# Changes to a minibinder against cytokinin riboside 5'-monophosphate phosphoribohydrolase

The target was cytokinin riboside 5'-monophosphate phosphoribohydrolase from unclassified Pelagibacteraceae.

Target sequence: MKIKNSNHKVAIFCGSMFGSNKGYKDIAIKVTEYLSNKEYGIVYGGGENGLMGVVANTALKNKAHVTGIIPKFLDHRETIHHKVDELHITKTMEERKKKFLRLSDSFIALPGGGGTIEEIGLVLSALQLGIIKNKKFIIFNYNNYWSDLINQYQKVIAKGFAYKNFGDLMIECKNLSELKKVF

Starting binder: MKKLEWSPKLLAAFKRTGENEEAWREFNREFLRELIKLFGDKEKAKEYFKDRLGPEEHDEVSEEVLREFGLI

Modelled complex:
Amino acid sequence: MKIKNSNHKVAIFCGSMFGSNKGYKDIAIKVTEYLSNKEYGIVYGGGENGLMGVVANTALKNKAHVTGIIPKFLDHRETIHHKVDELHITKTMEERKKKFLRLSDSFIALPGGGGTIEEIGLVLSALQLGIIKNKKFIIFNYNNYWSDLINQYQKVIAKGFAYKNFGDLMIECKNLSELKKVF
Amino acid sequence: MKKLEWSPKLLAAFKRTGENEEAWREFNREFLRELIKLFGDKEKAKEYFKDRLGPEEHDEVSEEVLREFGLI
């Protein structure tokens, strides 16, 4: 069933850098354009840099409602995207994580660095513990960027540190066509 | 819906929020001043402020600022 209002919000986790492959930027644009045209709201990290900036600007260009969640100024290399529609500024990183979980109805991880990996772990843990329920979590495994992480989570299950249903908490999409089957 | 345009003053205050608690307090003050101007309605400004700057938990600085402005 299609949801066509900005009340349904998708969090997009991605890098604050562009990465080495031009395809990362292209996929960030295409995923964001698709979600924006389906009238989803977009929640993201609040910055202007790298793939985060690409996501925010693409969503704004396509008239989607954009919510940024950014902590107080801790790193002068970070730039705040103060032109988004809705901006939340948090005193701590913990508050930022809580807001991501509360303000988002579903989550997509695009390529990114350590912060993106942390956000993947946040959502998986929250789903496993029942802190959030009935929220879809997509790992967008473009060009096998996330394959090693996905394999590590499979090893966690195989070695007895999680039950088999842990693997059901994430949906792997390798391309836009597979993402469209979910959204 | 009204959208806050960040002034150079507000941006400068934000960039100092990592320095100490007084810098965080000054940013809270400036943000609330701009919200009051934007909405022309103190209750709407308070609601927006608490939603966007308020922690999921109690924050003494944000409450002190609201109290300074007579909003709590």
């Amino acid at each position: 069933m299609k949801i066509k209002n900005s009340n349904h919000k998708v969090a997009i986790f991605c890098g604050s850098m562009f990465g080495s492959n031009k395809g990362y930027k292209d996929i960030a644009i295409k995923v964001t354009e698709y979600l924006s045209n389906k009238e989803y709201g977009i929640v993201y990290g609040g910055g202007e840099n790298g793939l985060m900036g690409v996501v925010a600007n693409t969503a704004l260009k396509n008239k989607a409602h954009v919510t940024g969640i950014i902590p107080k100024f801790l790193d002068h290399r970070e730039t705040i995207h103060h032109k988004v529609d809705e901006l939340h500024i948090t005193k701590t990183m913990e508050e930022r994580k809580k807001k991501f979980l509360r303000l988002s109805d579903s989550f997509i991880a695009l390529p990114g660095g350590g912060g993106t990996i942390e956000e993947i772990g946040l959502v998986l843990s929250a789903l496993q513990l029942g802190i959030i329920k009935n929220k879809k979590f997509i790992i967008f495994n473009y060009n096998n960027y996330w394959s090693d992480l996905i394999n590590q989570y499979q090893k966690v299950i195989a070695k007895g540190f999680a039950y088999k249903n842990f693997g059901d908490l994430m949906i792997e999409c390798k391309n836009l066509s597979e993402l469209k089957k979910v959204f | 819906m009204k959208k806050l345009e960040w002034s150079p003053k507000l941006l400068a205050a934000f960039k100092r929020t990592g320095e100490n608690e007084e810098a965080w307090r000054e940013f809270n003050r400036e943000f609330l001043r701009e919200l009051i101007k934007l909405f022309g309605d103190k209750e709407k400004a308070k609601e927006y402020f608490k939603d966007r700057l308020g922690p999921e938990e109690h924050d003494e600085v944000s409450e002190e600022v609201l109290r300074e402005f007579g909003l709590i």

All structures and binding effects described here were computed predictions, not laboratory measurements.

## Step 1: E57R

Binder Glu57, in a loop, formed a salt bridge with target Lys98 and a backbone hydrogen bond to the like-charged Glu95. The predicted verdict on E57R was an equivalent binder, so the starting design remained the parent. Arg57 made no lasting contact, and binder Phe27 and Glu56 stopped packing against target Ile89 and Arg102, respectively. Relief of repulsion may have offset these losses.

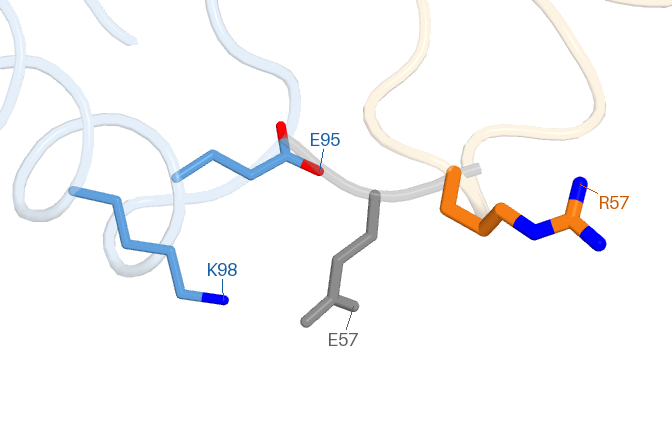
E57R, with the old side chain in gray, the new one in orange, and target Glu95 and Lys98 in blue. Only one of the repeated predictions is pictured each time, with dashes for its possible hydrogen bonds; the discussion ignores those that don't recur across predictions.

## Step 2: F14W/W24D

Binder Phe14, on helix 1, lay against target Lys72, Phe73, Ile80 and Ile89, while Trp24, on helix 2, covered target Lys72, Ile89 and Lys91. If tested, F14W/W24D was expected to come out far behind the parent. The variant could not be placed reliably on the target. Crowding at position 14 or the lost ring at 24 could have been responsible.

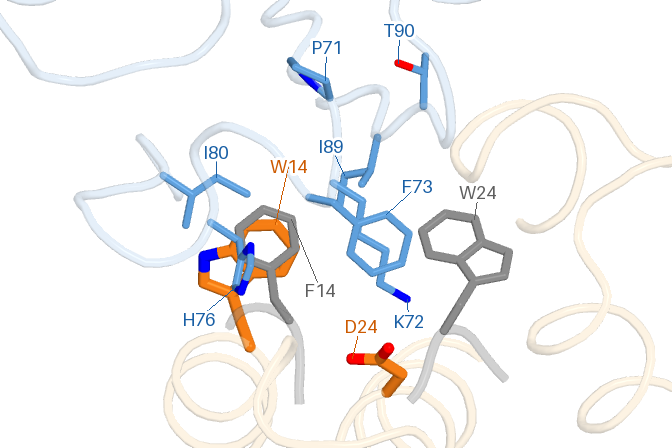
F14W/W24D beside target Lys72, Phe73, Ile80 and Ile89.

## Step 3: W24E

Here only binder Trp24 changed, exchanging its indole over target Lys72, Ile89 and Lys91 for an acid. Next to the parent, W24E was predicted to bind worse, and its position was uncertain. The nearby lysines might have welcomed a negative charge, but covering their aliphatic stems and the isoleucine apparently mattered more.

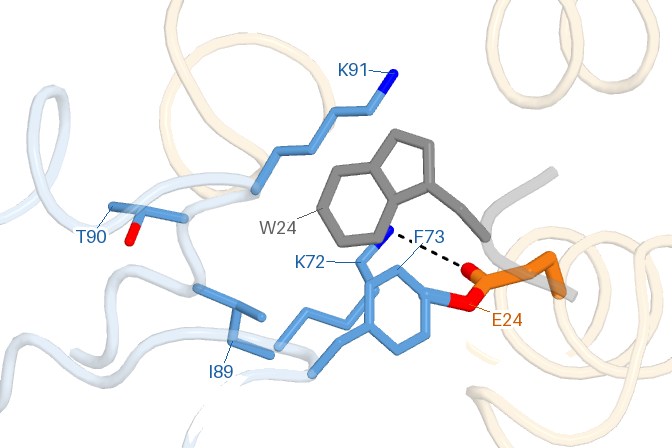
W24E with target Lys72, Ile89 and Lys91.

## Step 4: K15Y

Lys15, on the binder's first helix, touched only target Phe73. K15Y seemed to enhance the computed affinity, and the variant became the parent. Tyr15 kept that contact, reached target Ile80 and hydrogen-bonded to its backbone. Tyrosine probably suited the spot by offering a ring for the hydrophobic side chains and a polar tip for the exposed main chain.

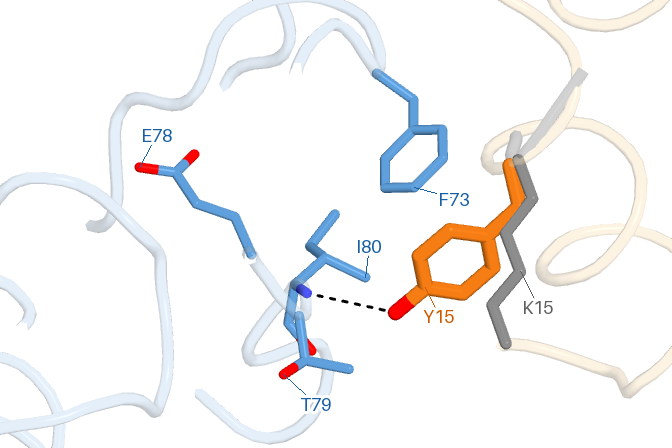
K15Y near target Phe73, Thr79 and Ile80.

## Step 5: W24F/L53F

Binder Trp24 and Leu53, the latter on helix 3, both met target Ile89, with the tryptophan also spanning Lys72 and Lys91. For W24F/L53F, the modelled verdict was a severely impaired binder. No dependable complex emerged. Both positions stayed hydrophobic, which suggested that shape mattered too, though either change could have spoiled the fit.

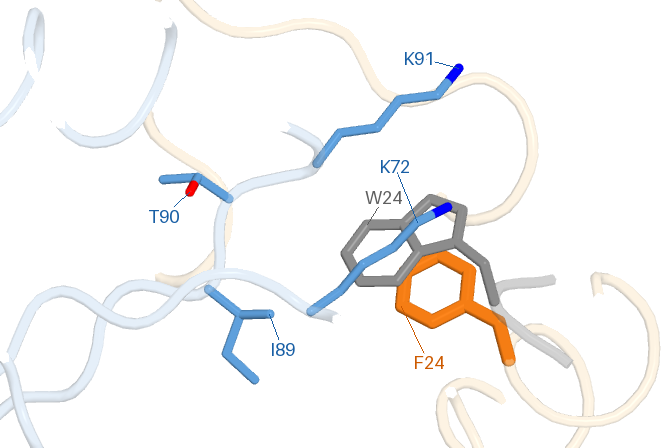
W24F beside target Lys72, Ile89 and Lys91.

## Step 6: W6V

Trp6, in the binder's N-terminal loop, nestled among target Ile80, His82, Leu87 and Ile89. In a test, W6V would be expected to trail the parent by a wide margin. Its binding mode was unresolved. A short, branched valine presumably could not span the surface that the broad indole had covered.

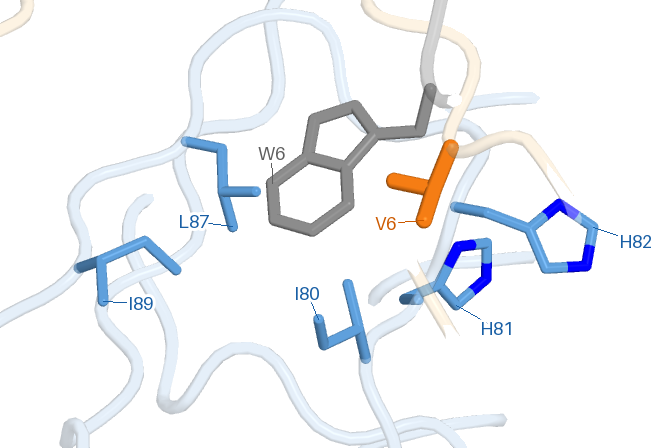
W6V among target Ile80, His82, Leu87 and Ile89.

## Step 7: D51L/E57Q

Binder Asp51, on helix 3, sat near target Glu86 and made backbone hydrogen bonds to His88 and Lys99. Binder Glu57 paired with target Lys98, close to Glu95. Compared with the parent, D51L/E57Q was predicted to bind far worse. Although it removed like-charge pairings, it found no convincing placement. Since position 57 had tolerated arginine, Leu51 was the likelier culprit, but it was not tried alone.

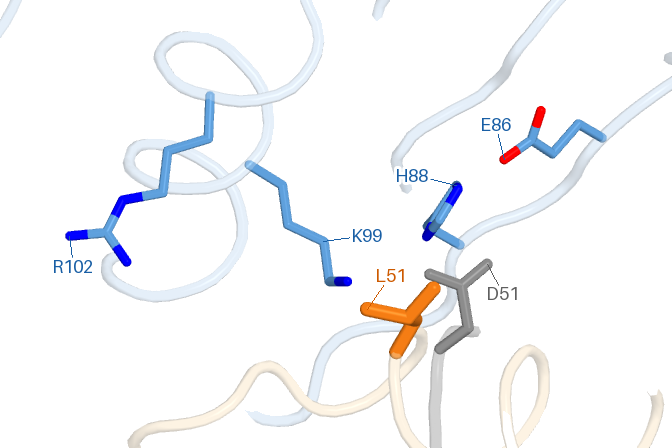
D51L with target Glu86, His88 and Lys99.

## Step 8: F14L/R52W/E56I

Binder Phe14 occupied the patch around target Phe73. Arg52, on binder helix 3, lay along target Glu86 and His88 and shared a main-chain hydrogen bond with Ile89. In the following loop, binder Glu56 contacted target Glu95, Lys98 and Lys99 and formed a salt bridge with Arg102. F14L/R52W/E56I appeared to diminish predicted affinity sharply. With no trustworthy structure, the contacts could not show which change was responsible.

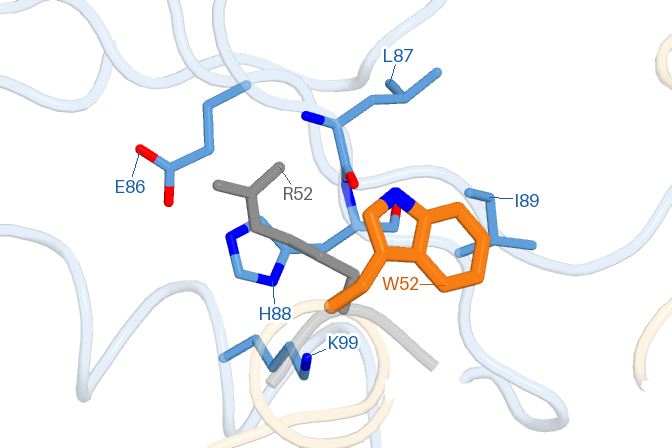
R52W, superimposed on the parent's pose, near target Glu86, His88 and Ile89.

## Step 9: F14Y/E57D

This step added a hydroxyl to binder Phe14, amid target Lys72, Phe73, Ile80 and Ile89, and shortened binder Glu57, the partner of target Lys98. The computed verdict on F14Y/E57D was an improved binder, and both changes were carried forward. Tyr14 preserved the ring's packing and added a hydrogen bond to the backbone of target Pro71. Asp57 kept the salt bridge and made a backbone hydrogen bond to target Glu95, whose like charge remained close. Either change could have supplied the gain.

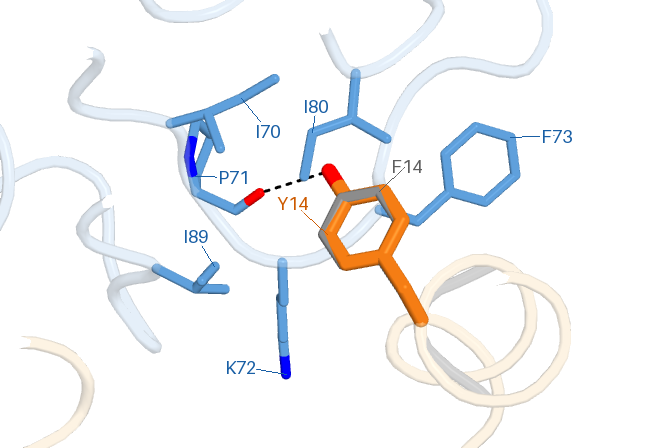
F14Y beside target Pro71, Lys72, Phe73, Ile80 and Ile89.

## Step 10: T17S

Binder Thr17, on helix 1, leaned on target Lys72 and hydrogen-bonded to the backbone of Phe73. If tested, T17S was expected to finish about level with the parent, and it was not kept. Ser17 held the hydrogen bond but lost the packing, suggesting that threonine's methyl contributed little.

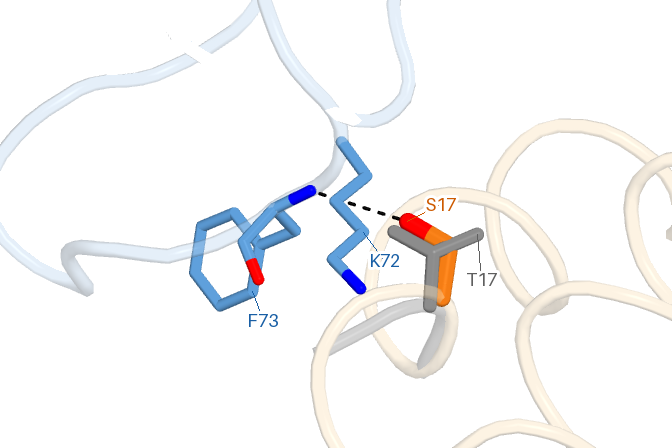
T17S next to target Lys72 and Phe73.

## Step 11: W6N/T17D/D51Y

Binder Trp6 covered the patch around target His82 and Leu87, Thr17 met target Lys72 and Phe73, and Asp51 bonded to target His88 and Lys99. Against the parent, W6N/T17D/D51Y was modelled as binding much more weakly. Its contacts could not be assigned with confidence. Given the W6V result, losing the indole might have sufficed, though the other changes could also have hurt.

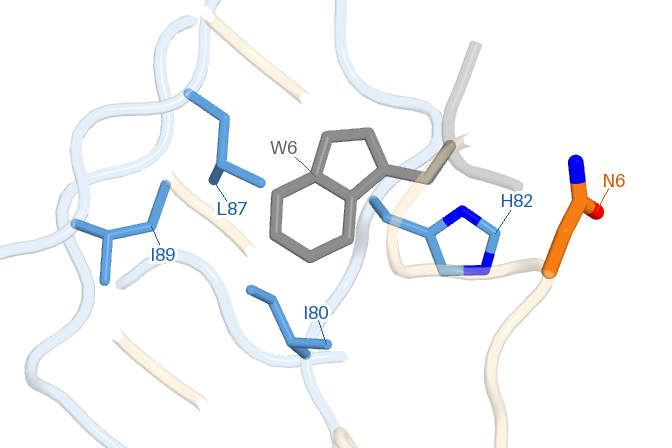
W6N, overlaid on the parent's pose, with target Ile80, His82, Leu87 and Ile89.

## Step 12: E21D/L53V/E56H

Binder Glu21, on helix 2, only grazed target Lys91, and Leu53 rested on target Ile89. Binder Glu56 had a backbone hydrogen bond to target Glu95, packing against Lys98 and Lys99, and a salt bridge with Arg102. E21D/L53V/E56H seemed to raise the modelled affinity and became the parent.

Asp21 formed a salt bridge with target Lys91, against which binder Asp59 now also packed. Val53 scarcely reached target Ile89, His56 lay against target Glu95 and Lys99 without the old salt bridge, and binder Pro55 lost its contact with Glu95. Better charge pairing at Lys91, or less negative charge near Glu95, may have outweighed the losses, but no change was isolated.

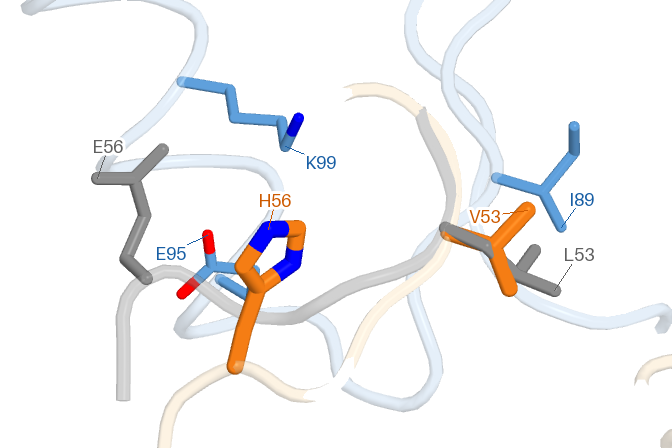
E56H/L53V near target Ile89, Glu95 and Lys99, with the old binder superimposed on the new pose.

## Step 13: Y14V

Binder Tyr14 bonded to the backbone of target Pro71 and pressed against Lys72, Phe73, Ile80 and Ile89. The predicted verdict on Y14V was a greatly impaired binder. Val14 retained only Ile80. Binder Lys3 and Phe31 lost their packing against target Asp85 and Ile89, respectively, although binder Trp24 picked up target Thr90. The tyrosine therefore seemed to help seat distant parts of the interface as well.

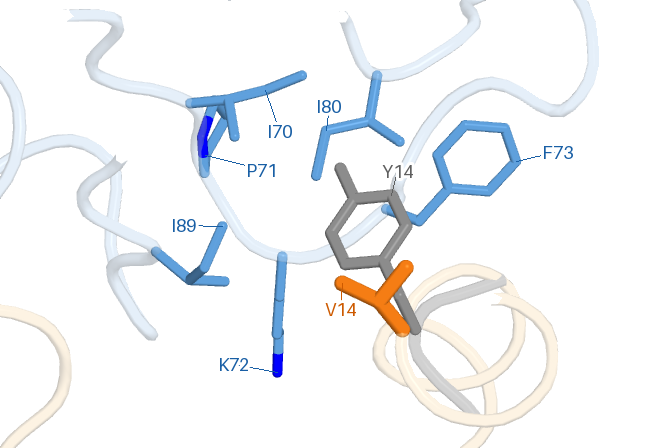
Y14V among target Pro71, Phe73, Ile80 and Ile89.

## Step 14: Y14M/Y15T/D57Y

Binder Tyr14 and Tyr15 both covered target Phe73 and Ile80 and bonded to the target's main chain, while binder Asp57 paired with target Lys98. Put to a test, Y14M/Y15T/D57Y would be expected to fall far short of the parent. No well-defined complex was obtained. Stripping both rings from helix 1 was a plausible cause, though inseparable from the change at 57.

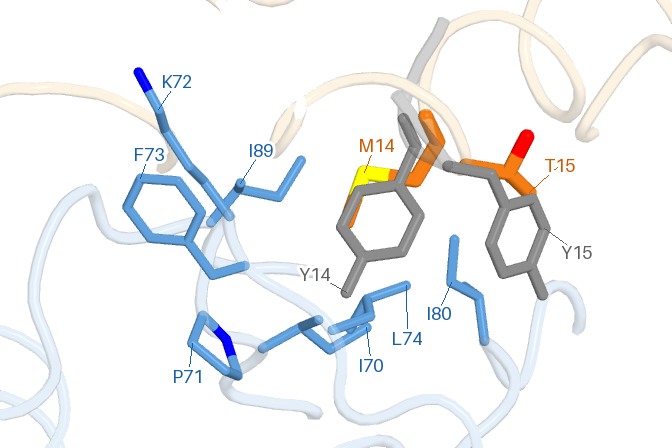
Y14M/Y15T with target Pro71, Phe73, Ile80 and Ile89.

## Step 15: Y15F/F31H

Binder Tyr15 touched target Phe73, Thr79 and Ile80, hydrogen-bonding to the backbone of the last, and Phe31, on binder helix 2, met target Ile89. Beside the parent, Y15F/F31H was predicted to bind far less well. Its orientation remained in doubt. The missing hydroxyl, a polar histidine against the isoleucine, or both might explain this.

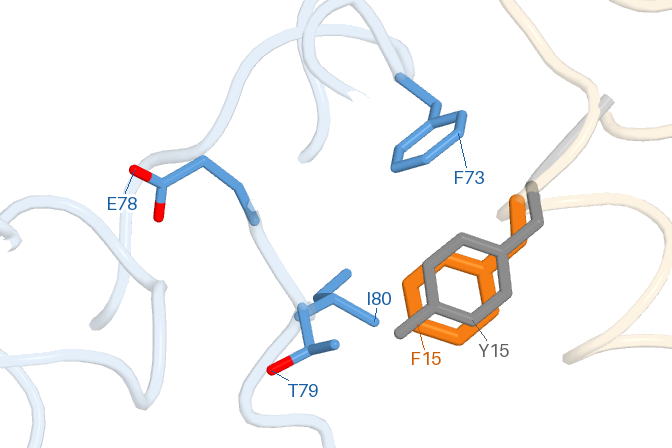
Y15F, placed on the parent's pose, beside target Phe73, Thr79 and Ile80.

## Step 16: T17W

Binder Thr17 sat against target Lys72, within hydrogen-bonding distance of the Phe73 backbone. T17W appeared to cut the computed affinity drastically, leaving no credible bound arrangement. As serine had been tolerated, the site probably suited a small hydroxyl-bearing residue and lacked room for an indole.

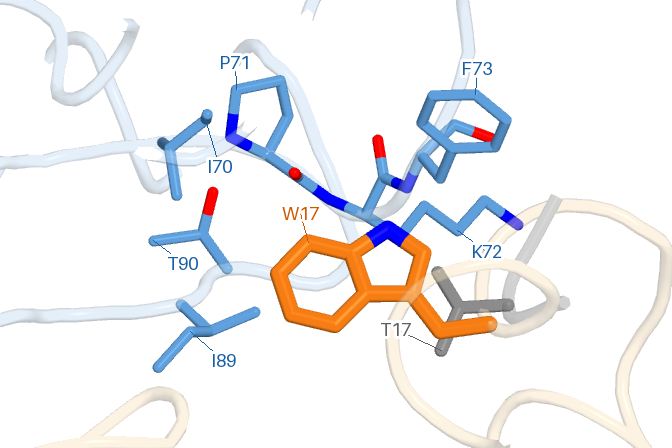
T17W, superimposed on the parent's pose, near target Pro71, Lys72 and Phe73.

## Step 17: L11V/D21Y/R52M

Binder Leu11, on helix 1, touched target His82. Binder Asp21 and Arg52 formed salt bridges with target Lys91 and Glu86, respectively, and the arginine also engaged His88 and the Ile89 backbone. The modelled verdict on L11V/D21Y/R52M was a much poorer binder. It could not be positioned with any certainty. Removing the charged partners was a reasonable explanation, but the shorter valine could have contributed.

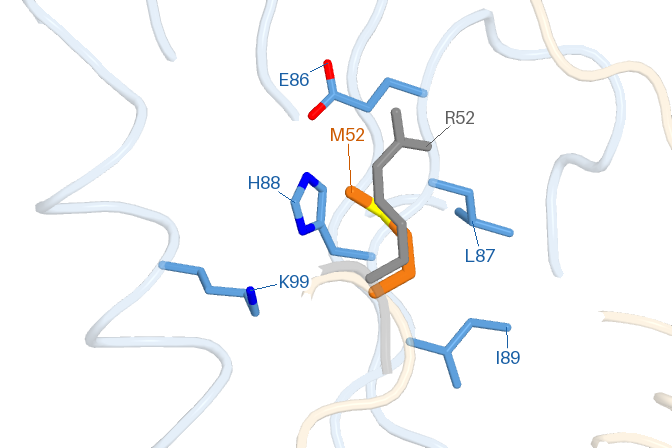
R52M beside target Glu86, His88 and Ile89.

## Step 18: K3L

Lys3, in the binder's N-terminal loop, hydrogen-bonded to the backbones of target Lys83 and Val84 and lay against Asp85. If tested, K3L was expected to land far behind the parent. It yielded no reliable binding geometry. Leucine's side chain cannot donate hydrogen bonds, so the change probably released a polar anchor.

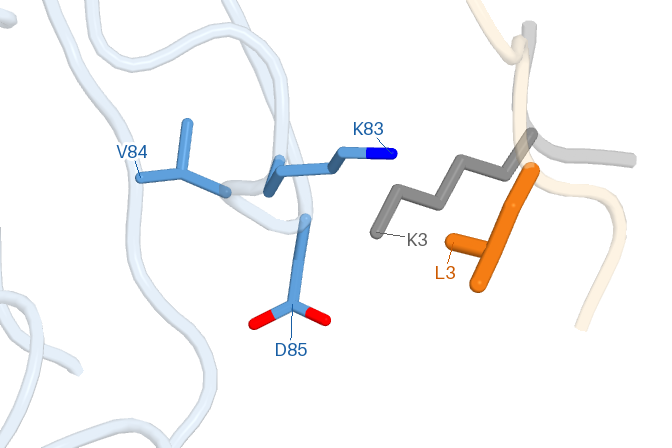
K3L, overlaid on the parent's pose, with target Lys83, Val84 and Asp85.

## The final design and what the target wants

The best design came from step 12 and carried F14Y/K15Y/E21D/L53V/E56H/E57D. It was predicted to bind far better than the start, with a confidently modelled interface.

Final binder: MKKLEWSPKLLAAYYRTGENDEAWREFNREFLRELIKLFGDKEKAKEYFKDRVGPHDHDEVSEEVLREFGLI

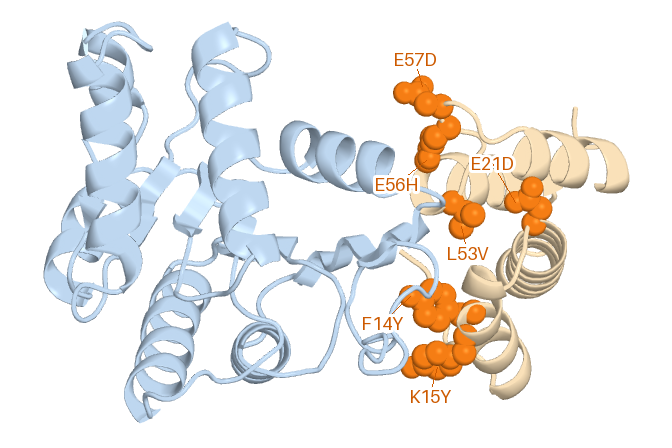
The final complex, with the target in pale blue, the binder in pale orange and side chains differing from the start as orange spheres.

The predictions favored aromatic cover over target Phe73, Ile80 and Ile89. Binder Trp6, Tyr14 and Trp24 appeared to carry this interface, since each suffered when replaced alone, with Phe27 and Phe31 packing alongside. Tyrosines at binder positions 14 and 15 combined packing with hydrogen bonds to the target's backbone, although only the gain at 15 was isolated.

Around that core, the predictions favored a hydrogen-bonding lysine at binder position 3 and a small threonine or serine at 17. The best design also paired Asp21 and Asp59 with target Lys91 and Arg52 with target Glu86, and set His56 against target Glu95 and Lys99, though their individual worth remained unknown. The salt bridge from binder position 57 looked dispensable in the starting design.

The changes to avoid, by these predictions, were small or acidic replacements for the central aromatics, bulk at position 17, and a hydrophobic residue in place of Lys3.